Side-chain swaps in a minibinder against a curlin repeat protein

Target, the curlin associated repeat-containing protein of Caenimonas koreensis (possibly a single domain of it): MLTASAFAQTVYGSGSNGYSWQTQQIGSQTYGSDNKGNSWNNQQIGNQNYGSDNRGNSWNSQQIGNQTYGSDNRGNSWNAQRIGNQTYINGTGGRTVTCQTIGFQTFCN

Starting minibinder, 89 residues: DEEERRRLLEKAQRDFGPVPDDGSGPYPVNFRRRDYKGRRLDREDVFRKLRPSNGVEYSPFRGPDDSEWIRVGFLTEADALNFRMSLAQ

The target site consists mostly of β-strands. It offers aromatic side chains such as Trp21, Trp59 and Phe107, aliphatic ones such as Val97 and Ile102, and charges such as Asp53, Arg82 and Arg95. All structures and outcomes here come from computation and would have to be checked by experiment. Each variant is built on and compared with the working design, the best so far.

1. W69Y+R71L changes the third strand of the starting binder, which has no reliable placement on the target and so no contacts to assign. The variant comes out behind in the prediction. Its placement is also uncertain, leaving the result unexplained.

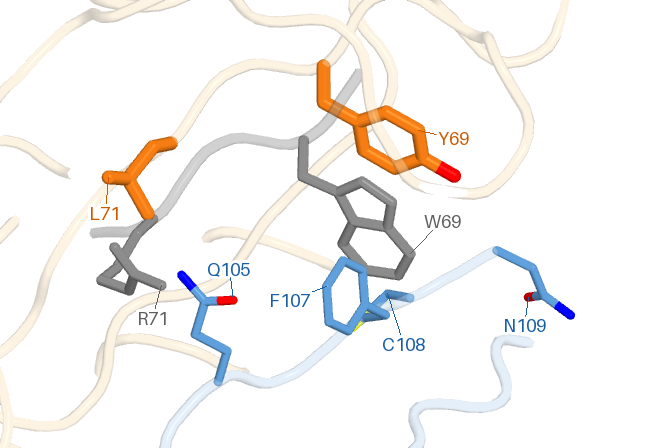
W69Y+R71L, with old side chains in gray, new ones in orange, and target Gln105, Phe107, Cys108 and Asn109 in blue. Dashes in these pictures mark polar contacts in a single prediction; the description keeps to bonds found in a majority of the models.

2. N30R+Y36R puts arginines in the binder's first strand and a loop, at positions without established partners. The pair is computed to be unfavorable. No dependable binding mode emerges to suggest why.

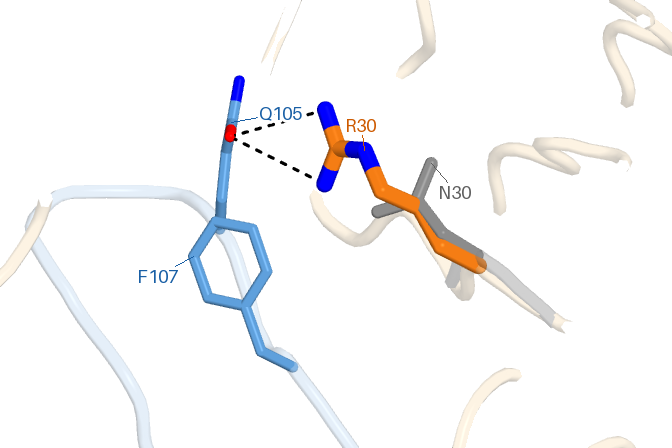
N30R near target Gln105 and Phe107, with the old binder overlaid on the new pose.

3. R32Y+W69Y places tyrosines in the binder's first and third strands, again with no known prior contacts. The modelled interface deteriorates, and the geometry remains too uncertain to interpret.

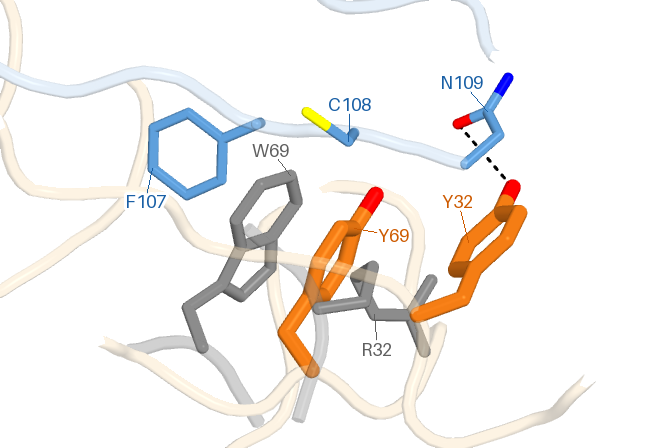
R32Y+W69Y with target Phe107, Cys108 and Asn109.

4. R84Q replaces an arginine with no assigned partner in the binder's third helix. The swap is predicted to stabilize the complex and enters the working design. The binder now has a defined placement, its Gln84 resting against target Cys99, Thr106 and Cys108. A shorter, neutral side chain probably suits this uncharged patch, and may avoid repulsion from target Arg82.

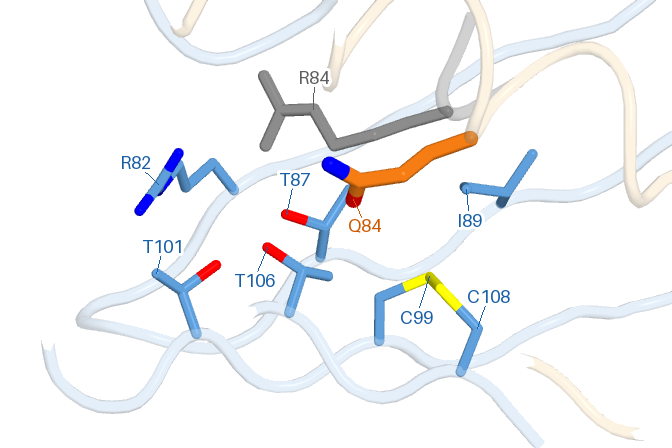
R84Q among target Arg82, Ile89, Cys99, Thr106 and Cys108.

5. A12M+M85E alters binder Ala12, which touches target Ile102 and Phe107, and binder Met85, which lies against target Thr68, Trp78 and Ala80. The prediction is essentially unchanged, and neither swap is kept. Met12 retains both partners. Glu85 hydrogen-bonds to Thr68 but leaves Trp78, and binder Glu77 loses its salt bridge to target Arg82. Gains and losses may cancel.

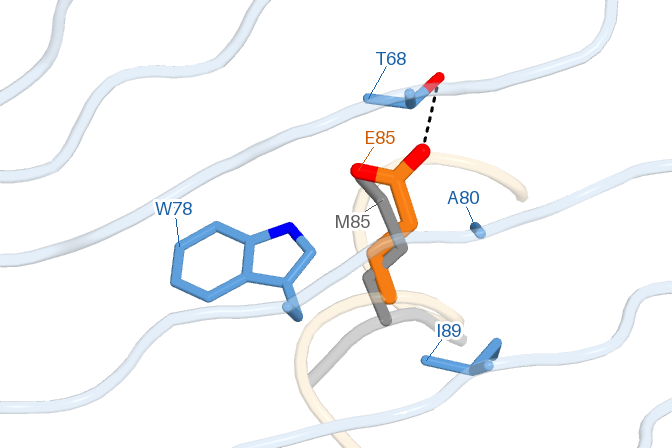
M85E with target Thr68, Trp78, Ala80 and Ile89.

6. F47L+P52R changes the binder's second helix, where Phe47 contacts target Tyr19 and Pro52 contacts target Trp59. The modelled interface improves, and both swaps are carried forward. Arg52 keeps Trp59 and adds a backbone hydrogen bond to target Asn42, while Leu47 has no consistent partner. Binder Arg51 gains target Trp40, and binder Tyr36 loses target Arg95. Replacing proline may let the helix settle better, but neither swap is tested alone.

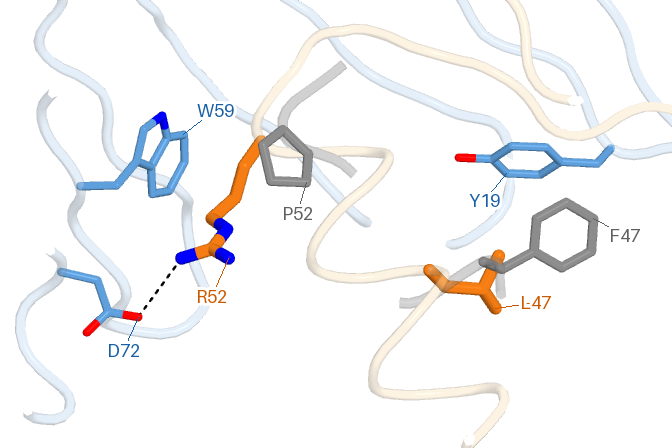
F47L+P52R with target Tyr19, Trp59 and Asp72.

7. R71F replaces a third-strand arginine that only grazes target Gln105. It is expected to reduce affinity. Phe71 finds no lasting contact, and despite gains elsewhere, the binder's first helix loses packing against target Ile102 and Phe107. The cost may therefore be indirect, through the seating of that helix.

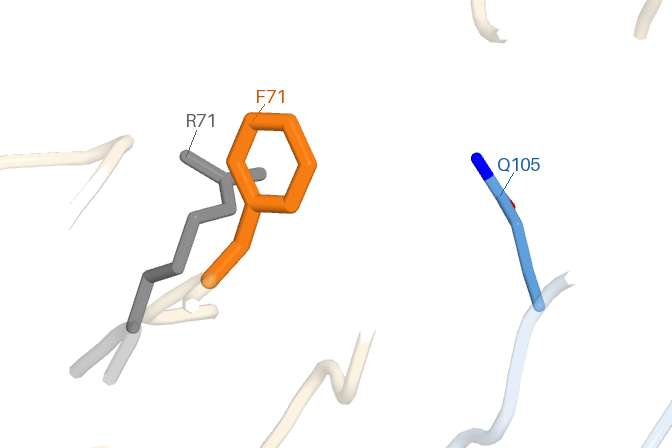
R71F beside target Gln105.

8. R39L+Q84T changes binder Arg39, a loop residue near the similarly charged target Arg95, and binder Gln84, now against target Cys99 and Thr106. The variant comes out far behind in the prediction. Leu39 makes a backbone hydrogen bond to Arg95, but Thr84 shifts to target Ile89 and binder Leu87 loses target Val97. Short, β-branched threonine may disturb the third helix by more than charge relief can repay, though the two effects are not separated.

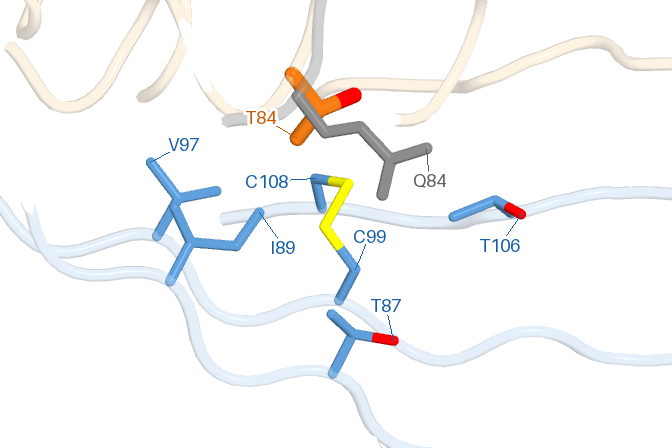
Q84T with target Ile89, Val97, Cys99, Thr106 and Cys108.

9. L8I+L87V exchanges two binder leucines: Leu8 against target Ile102, and Leu87 against target Val97 and Cys108. The modelled interface deteriorates sharply. Both new residues make only glancing contacts, and binder Leu9 and Ala12 also leave Ile102, although Leu9 picks up target Phe107. Branching close to the backbone may fit poorly in either helix.

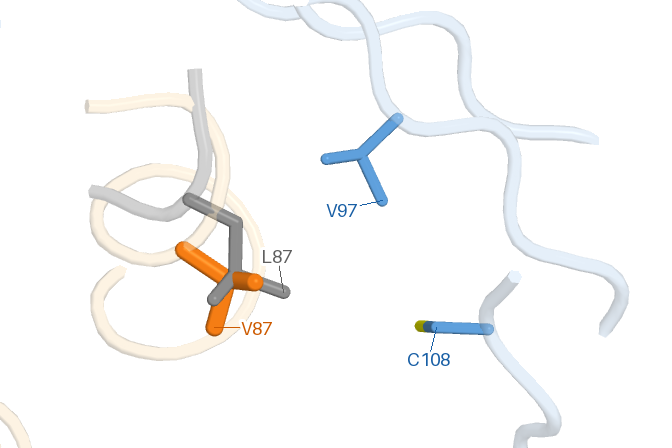
L87V with target Val97 and Cys108.

10. A12N+G55N enlarges binder Ala12, which touches target Ile102, and binder Gly55, a loop residue brushing target Trp21. The combination is computed to be strongly unfavorable. Asn12 meets target Phe107 instead, Asn55 only skims target Trp21 and Thr23, and binder Leu75 loses target Val11. An amide may be costly in the hydrophobic patch, or the loop may need glycine's flexibility.

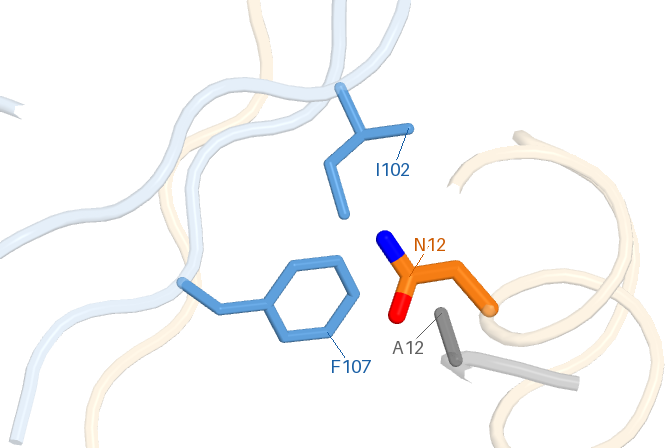
A12N with target Ile102 and Phe107.

11. F31W+L87M alters binder Phe31, in marginal contact with target Cys108, and binder Leu87, which covers target Val97 and Cys108. Together they are predicted to destabilize the complex. Trp31 now occupies that patch, while Met87 leaves it and makes a backbone hydrogen bond to target Arg95. The larger ring may be a poor substitute for leucine's packing.

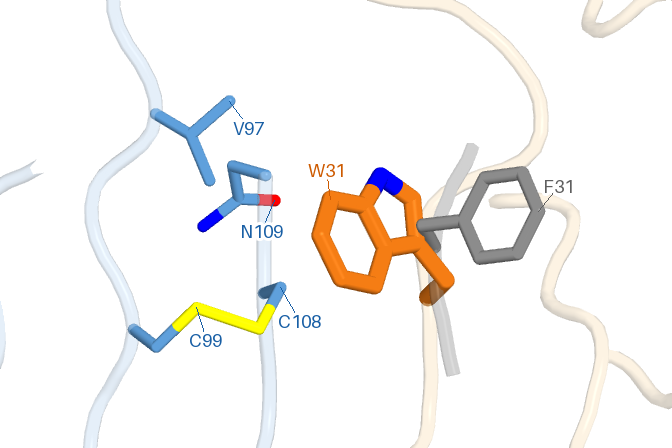
F31W with target Val97, Cys99, Cys108 and Asn109.

12. L8Q makes a first-helix contact with target Ile102 polar. The prediction stays about level, so the working design keeps Leu8. Gln8 scarcely reaches Ile102, while binder Gln84 regains target Cys108. The contact at position 8 appears to contribute little.

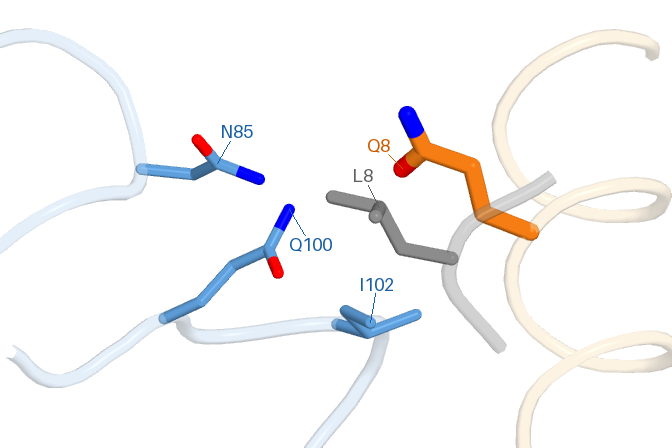
L8Q with target Asn85, Gln100 and Ile102.

13. R51E reverses the charge of binder Arg51, which lies against target Asn38 and Trp40 and has a backbone hydrogen bond to the latter. The swap is expected to reduce affinity greatly. Glu51 merely brushes target Arg55, the binder shifts, and its Arg52 loses the bond to target Asn42. Arginine's long, cationic side chain probably suits the tryptophan ring, whereas glutamate may be repelled by target Asp34.

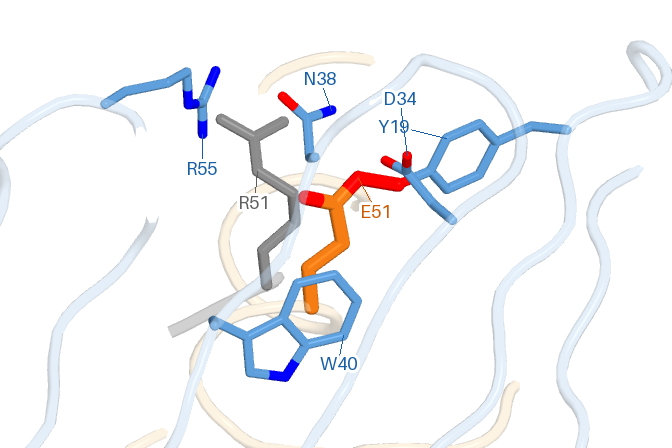
R51E with target Tyr19, Asp34, Asn38, Trp40 and Arg55.

14. L87I trades the leucine on target Val97 and Cys108 for its isomer. This variant falls behind in the prediction. Ile87 keeps both partners, so its contacts do not explain the loss. Side-chain shape or lower helix propensity could matter, as could a new approach of binder Arg43 to target Lys36.

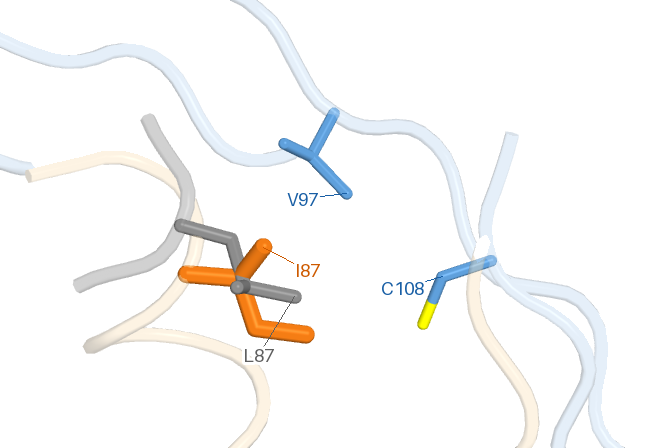
L87I with target Val97 and Cys108.

15. L9V+L87N changes binder Leu9, against target Ile102, and binder Leu87, against target Val97 and Cys108. The result is computed to be unfavorable. Val9 holds Ile102, though binder Ala12 loses it, and Asn87 retains only a faint contact with target Arg95. Lost nonpolar packing at position 87 is a plausible cause, but Val9 may contribute.

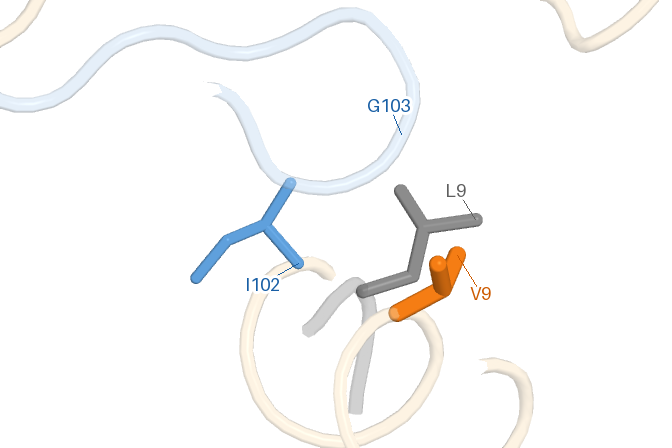
L9V with target Ile102 and Gly103.

16. L9H+E77I replaces binder Leu9, on target Ile102, and binder Glu77, salt-bridged to target Arg82. The modelled interface deteriorates. His9 leaves Ile102 and hardly reaches target Gln105, while Ile77 has no stable partner. Either loss could be responsible, and new packing by other first-helix residues apparently does not compensate.

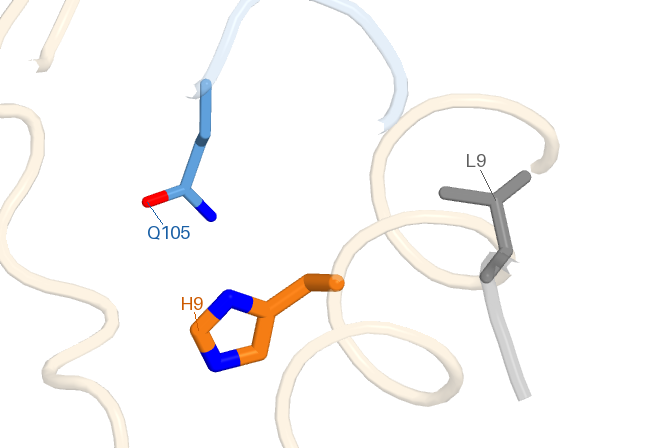
L9H near target Gln105, with the old binder overlaid on the new pose.

17. P28N+R43E changes binder Pro28, which touches target Phe104 and Gln105 and pairs its backbone with target Thr106, and binder Arg43, which lacks a regular partner. The pair is expected to enhance affinity and joins the working design. Asn28 keeps the Thr106 pairing, adds another with Phe104 and hydrogen-bonds to Gln105. Glu43 hydrogen-bonds to target Ser16, while binder Ala12 loses target Ile102. Removing proline frees a backbone NH, which probably extends the strand pairing, though either swap may supply the gain.

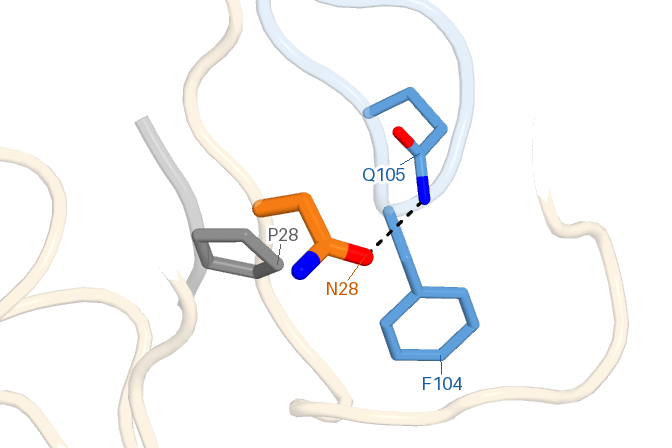
P28N with target Phe104 and Gln105.

The best design overall carries P28N+R43E+F47L+P52R+R84Q. It comes out far ahead of the start in the prediction, with a confidently modelled interface.

Final sequence: DEEERRRLLEKAQRDFGPVPDDGSGPYNVNFRRRDYKGRRLDEEDVLRKLRRSNGVEYSPFRGPDDSEWIRVGFLTEADALNFQMSLAQ

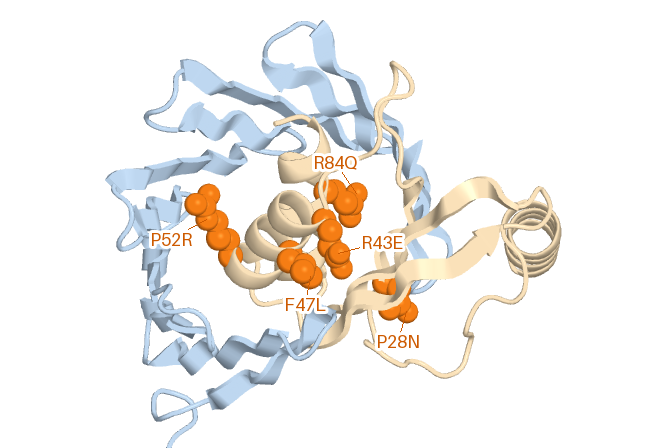
The final complex, with the target in pale blue, the binder in pale orange and side chains that differ from the start as orange spheres.

The predictions favor a binder whose first strand pairs with the target's backbone at Phe104, Thr106 and Cys108, with binder Asn28 and Asn30 also hydrogen-bonding to target Gln105. Nonpolar packing accompanies this pairing: binder Leu9, Ala12 and Phe16 cover target Ile102 and Phe107, while position 8 tolerates glutamine. In the binder's third helix, the preferred residues are neutral glutamine at 84 and leucine at 87, the latter against target Val97 and Cys108. Binder Glu77 adds a salt bridge to target Arg82.

In the second helix, the predictions favor arginine at 51 against target Trp21 and Trp40. Binder Arg52 reaches target Asp53 and Trp59 in the final model, binder Leu47 meets target Tyr19 and Trp21, and binder Glu43 bonds to target Ser16, although these three are supported only by paired swaps.

The changes most clearly disfavored by the predictions are glutamate at 51, arginine at 84, phenylalanine at 71 and even isoleucine at 87. Paired swaps also argue, less directly, against prolines at 28 and 52, threonine at 84, and polar residues at 9, 12 and 87.